The target, a phytocyanin domain-containing protein from Trametes: MRFSTTISALAFAAVALAQDVTIHVGSQNGTAGLFFDPPSVKASNGSVITFVFDGAPGNHTVAQSSFPKPCEPLANGFDSGYIFVPQGSSGPFPTFNLTIQNDAAPIWFYCAQSKPAPHCLAGMVG

The starting design, a 65-residue minibinder: QNQAGLSLRERVAMRLFRMAVRFYRRKYEQGEDVEGAEPSPEEMREMEEVLRRNGLPPSFLDELQ

This is the structural model for those sequences.
Amino acid sequence: MRFSTTISALAFAAVALAQDVTIHVGSQNGTAGLFFDPPSVKASNGSVITFVFDGAPGNHTVAQSSFPKPCEPLANGFDSGYIFVPQGSSGPFPTFNLTIQNDAAPIWFYCAQSKPAPHCLAGMVG
Amino acid sequence: QNQAGLSLRERVAMRLFRMAVRFYRRKYEQGEDVEGAEPSPEEMREMEEVLRRNGLPPSFLDELQ
């Protein structure tokens, strides 16, 4: 009674296009401070997040943390190391690139700078 | 064009992460050992209430790990 034409696979292969997503480190709206801006992004596998250290002055990191330990480094997680940007800098600014390889799990990060006080405790997280 | 369009689950996840930072800060300011510290029972109840109000199960916290 029925004709099942099972051939119509309009399967969309999700083509993971590499997308440049920018997060500003140490600046927001042209003002230096303790920020990742935007503080969160949605990114699929193959996307590249570019962290641009354009807060001047600034001495920040982007380091992977975890939900239960938001201000501690994740073992074997990414870490830019400290990147210093002097007062009066106008560019080009240092960058750190992160390629998304597992978009099924959240990626948490923080600034590990603790001088003169911990930036993470001031909310410098993402 | 970047962070716009976060789902309810993603917005709640960010709220919970910022709560975790606040809990970490409180322990730090009180001189407690923050390394390996776990949320207090009251802090856990705060997070669970956020989940409940947003229709998310307690197991959602496991997904954030």

The site is mostly loops, with a hydrophobic surface formed by target F67, P70, W108, L121 and V125. The binder lays its first helix across it, while its second and third helices also reach target F67. All structures and binding effects here are computed, and only experiments could confirm them. Residues belong to the binder unless marked as the target's.

What does V21I do in the first helix?

Prediction: It is a poorer predicted binder than the start. Isoleucine keeps valine's contacts with target P70 and V125 and adds target C120, so the contacts alone do not explain the setback.

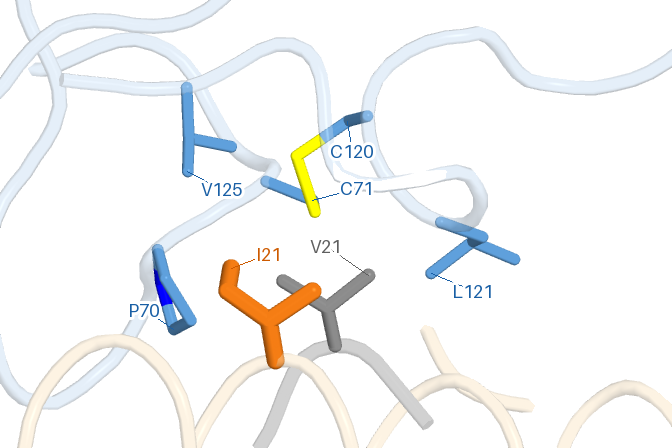
V21I near target P70, C120 and V125, with the old side chain gray, the new one orange and target residues blue. Throughout, dashed lines are the polar contacts of just the one model drawn; the discussion ignores those that don't recur across predictions.

How does A13V+M14I fare in the same helix?

Prediction: The pair underperforms in silico. V13 settles against target W108, but I14 only grazes target S40 and W108, where methionine packed. L64 also loses its packing and backbone hydrogen bond with target W108. The branched side chains may fit this patch less well, though neither is tested alone.

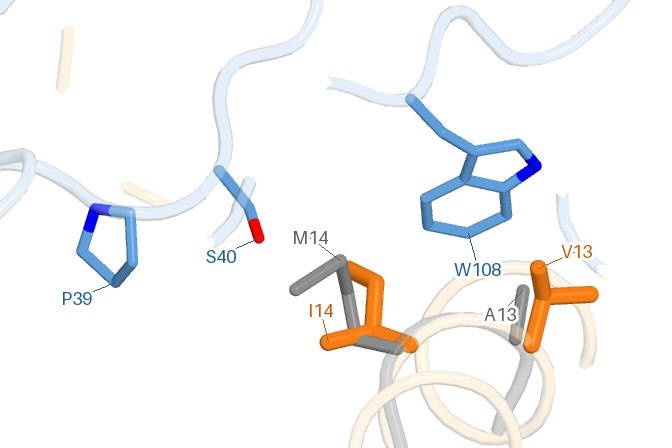
A13V+M14I beside target P39, S40 and W108.

What about introducing aspartates with Q3D+R18D?

Prediction: This is predicted to destabilize the complex. Loop position 3 loses its light touch on target S40. In the first helix, R18 brushes target P39, G123 and V125, while D18 reaches only the last. Shorter reach or added negative charge could be responsible.

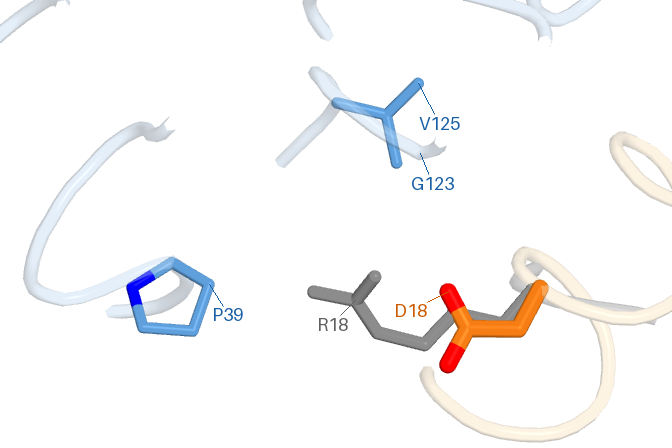
R18D with target P39, G123 and V125.

What happens when F17H changes a ring in the first helix?

Prediction: The replacement is predicted to be harmful. Histidine still meets target F67, W108 and V125 but loses target P70. A smaller, more polar ring probably fills this hydrophobic hollow less well.

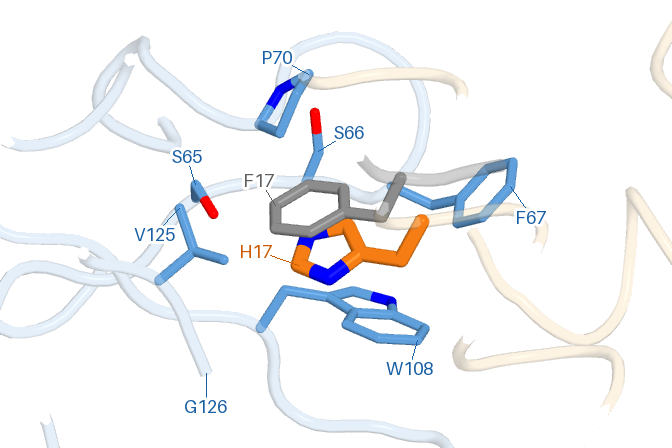
F17H among target F67, P70, W108 and V125.

How does L16I+Q65V, in the first helix and at the tail, compare?

Prediction: It makes a poorer predicted binder. Position 16 stays against target F67, but V65 gives up glutamine's contact with target P68 and only skims target F67. M14 also leaves target S40. Either replacement could carry the cost.

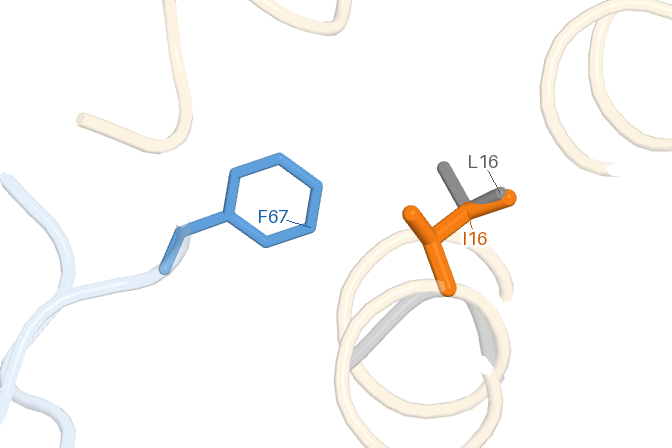
L16I next to target F67.

What does an aromatic ring do in M14F?

Prediction: It is predicted to be harmless, with no clear gain, so methionine stays. Phenylalanine keeps target S40 and trades target W108 for target P39, V125 and G126. There seems to be room for another large hydrophobic side chain here.

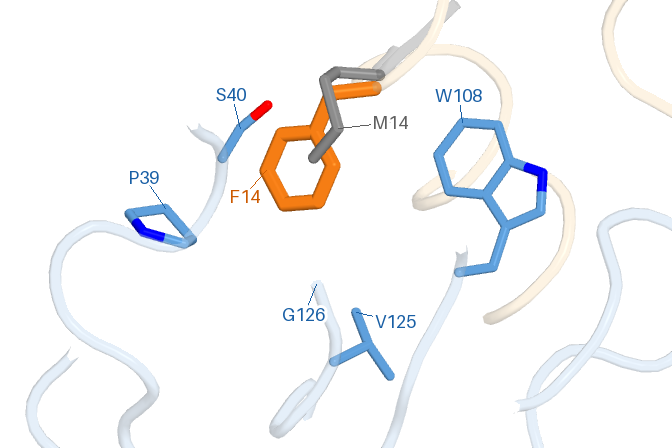
M14F with target P39, S40, W108, V125 and G126.

How does the first helix respond to L16Q?

Prediction: The replacement is predicted to be severely harmful. Leucine rests against target F67, whereas the glutamine variant cannot be placed reliably on the target. A polar amide is probably a poor partner for that aromatic ring.

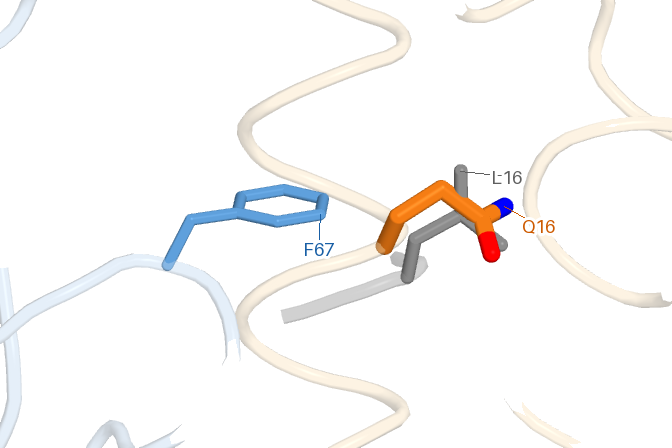
L16Q and target F67.

What comes of L64T+Q65N at the binder's C-terminal end?

Prediction: Together they underperform in silico. T64 retains contact with target F67 and the backbone hydrogen bond to target W108, but no longer packs against that tryptophan. N65 still meets target P68. Threonine's shorter reach is a plausible cause, though the trial does not isolate it.

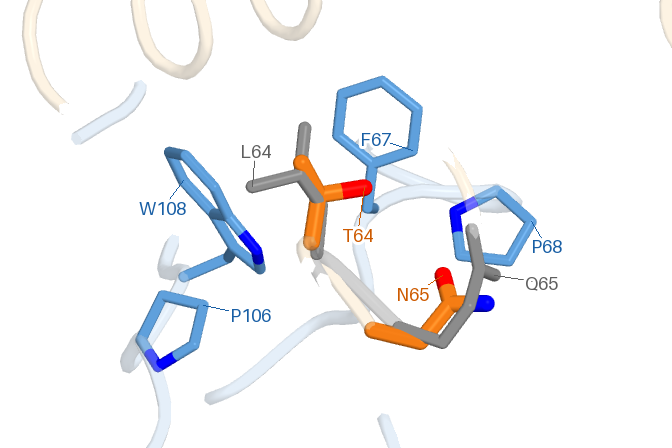
L64T+Q65N near target F67, P68 and W108.

And L61N, in the third helix?

Prediction: It is predicted to destabilize the complex greatly. L61 is another of the leucines around target F67, and with asparagine no dependable binding arrangement emerges. As at position 16, this suggests that the ring needs nonpolar neighbors, which may also hold the binder's helices together.

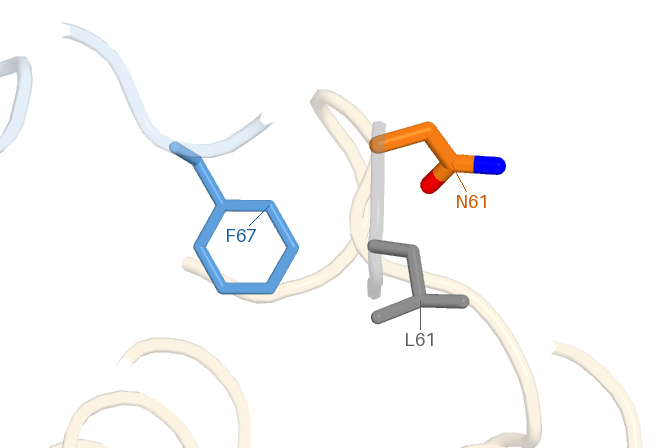
L61N overlaid on the earlier design's pose, beside target F67.

What does A20V do in the first helix?

Prediction: It outperforms the start in silico and becomes the current lead. Alanine hardly reaches target F67 and P70, while valine packs against both, and neighboring V21 gains target L121. The extra methyl groups appear to fill a hydrophobic gap.

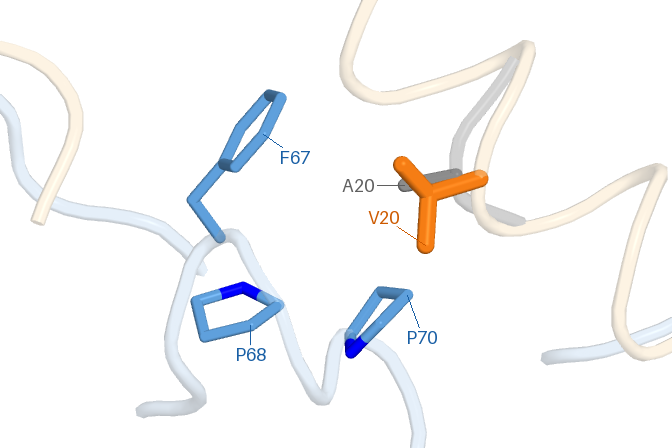
A20V facing target F67, P68 and P70.

Does shortening a loop side chain with E35D matter?

Prediction: The effect is predicted to be neutral, and the current lead stands. Glutamate grazes target E72, and aspartate puts its negative charge close to that same acid. Any repulsion seems small or offset, perhaps by a new backbone hydrogen bond from G5 to target K42.

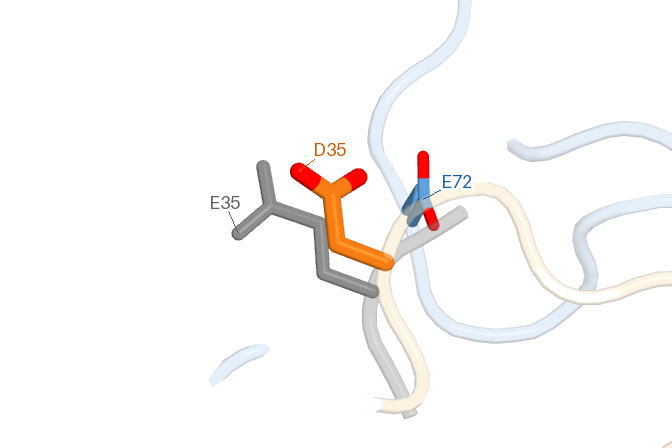
E35D near target E72.

What if L64R puts a charge in the third helix?

Prediction: The result is a poorer predicted binder than the current lead. Packing against target F67 and W108 disappears, along with the backbone hydrogen bond to the latter, and arginine finds no lasting contact. Its charge likely suits this aromatic patch poorly.

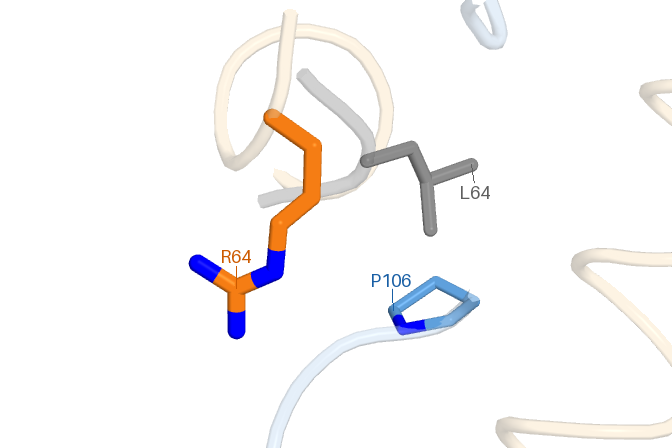
L64R near target P106, with the old binder overlaid on the new pose.

What if E35L removes a charge from the loop?

Prediction: It performs about the same in silico and is not kept. Leucine, like glutamate, only brushes target E72. Taken with E35D, this suggests that position 35 contributes little to the interface.

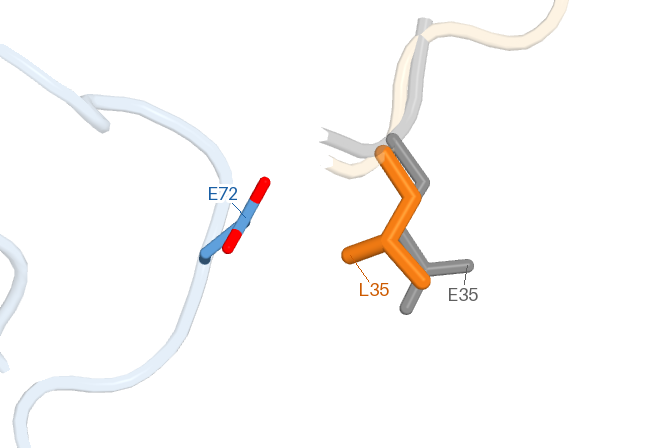
E35L near target E72.

How do the leucines of Q3L+Y24L fare?

Prediction: The pair is predicted to be helpful, and both join A20V in the current lead. Position 3 loses a faint contact with target K42. In the first helix, Y24 had been packing against target P70 and, in the previous lead, hydrogen bonding to the backbone of target P68. Leucine drops that bond, keeps target P70 and adds target C71. A compact hydrophobic group may fit better, but the credit cannot be divided.

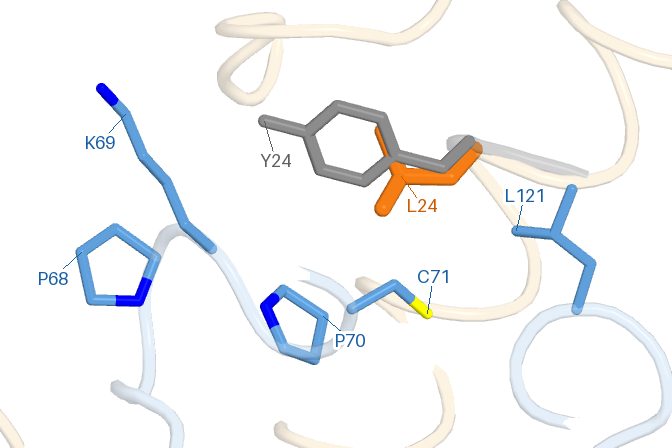
Y24L with target P68, P70 and C71.

What follows from A37M+E48R, in the loop and second helix?

Prediction: The combination is predicted to stabilize the complex, and both replacements enter the current lead. Their own contacts do not explain it: position 37 still just skims target P68, K69 and E72, and position 48 has no lasting target contact before or after. Elsewhere, binder E38 and P39 gain target P68, and M47 gains target F67, while L24 loses target C71. The benefit may be indirect, through a repositioned loop and helix.

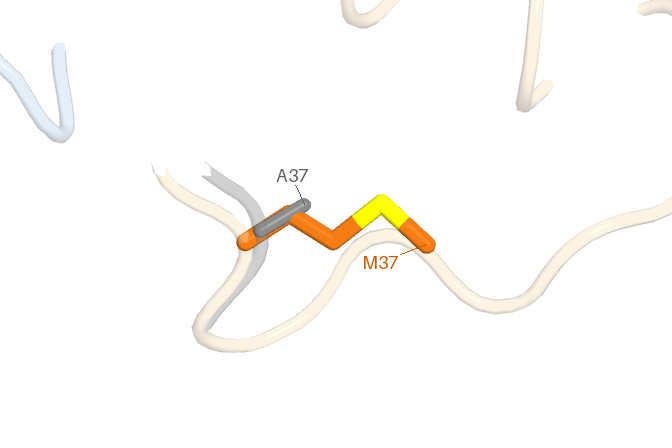
A37M, with no target residue close enough to draw.

How does V34H play out in that loop?

Prediction: It underperforms the current lead in silico. Valine lightly touches target E72, whereas histidine lies against target L121. L24 regains target C71, but M14 loses target G126 and binder P39 loses target P68. The new contact may come at the expense of fit elsewhere.

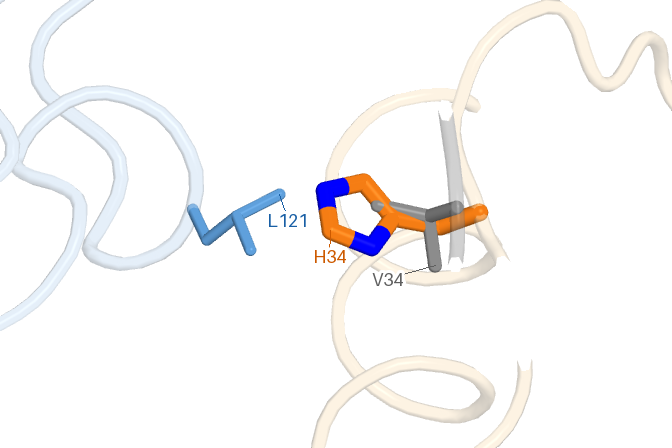
V34H beside target L121.

What does L64M do in the third helix?

Prediction: It is predicted to be harmless but no better, so leucine stays. Methionine preserves the packing against target F67 and W108 and the backbone hydrogen bond to the latter. Set beside threonine and arginine, it suggests that this position needs a sizeable nonpolar side chain.

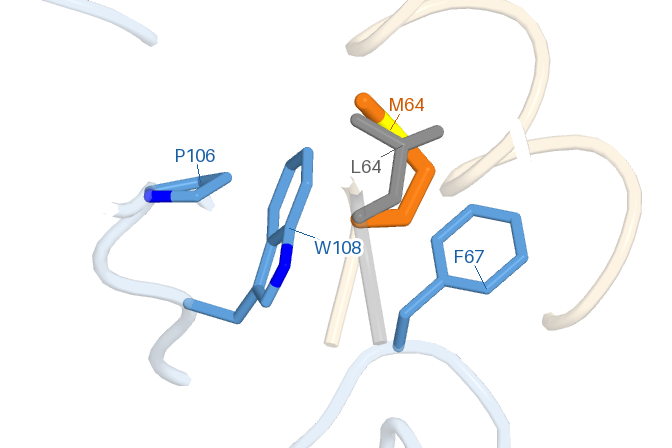
L64M with target F67, P106 and W108.

The best design overall carries Q3L+A20V+Y24L+A37M+E48R. It is a far better predicted binder than the start, with a confidently modelled interface.

Its sequence: QNLAGLSLRERVAMRLFRMVVRFLRRKYEQGEDVEGMEPSPEEMREMREVLRRNGLPPSFLDELQ

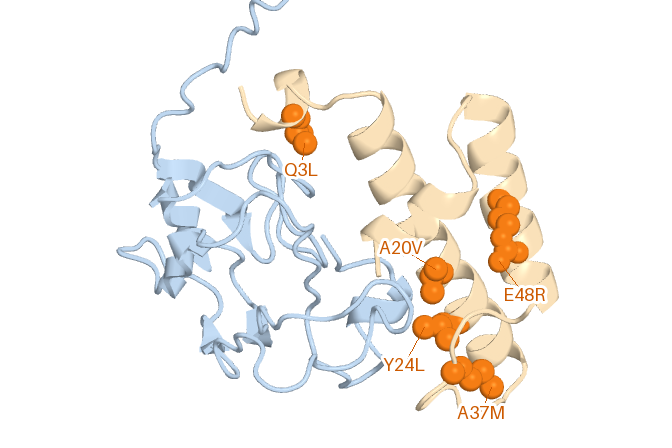
The whole final complex, with the target pale blue, the binder pale orange and side chains that differ from the start as orange spheres.

For this target, the predictions favor a close-fitting hydrophobic face. L16, L61 and L64 surround target F67 with help from M47, and leucine or methionine at 64 also reaches target W108. Phenylalanine at 17 spans target F67, P70, W108 and V125. Valine is preferred over alanine at 20 and over isoleucine at 21, while position 14 accepts methionine or phenylalanine. L24 against target P70 is favored together with L3, as is M37 with R48.

Around that core, R25 and Y28 cover target L121, E10 and E38 form salt bridges with target K42 and K69, respectively, and R18 hydrogen bonds to the backbone of target G123 and V125, though none of these binder residues is tested alone. Loop position 35 appears tolerant. Above all, the predictions argue against polar or charged side chains at 16, 17, 61 and 64, where the binder closes around target F67.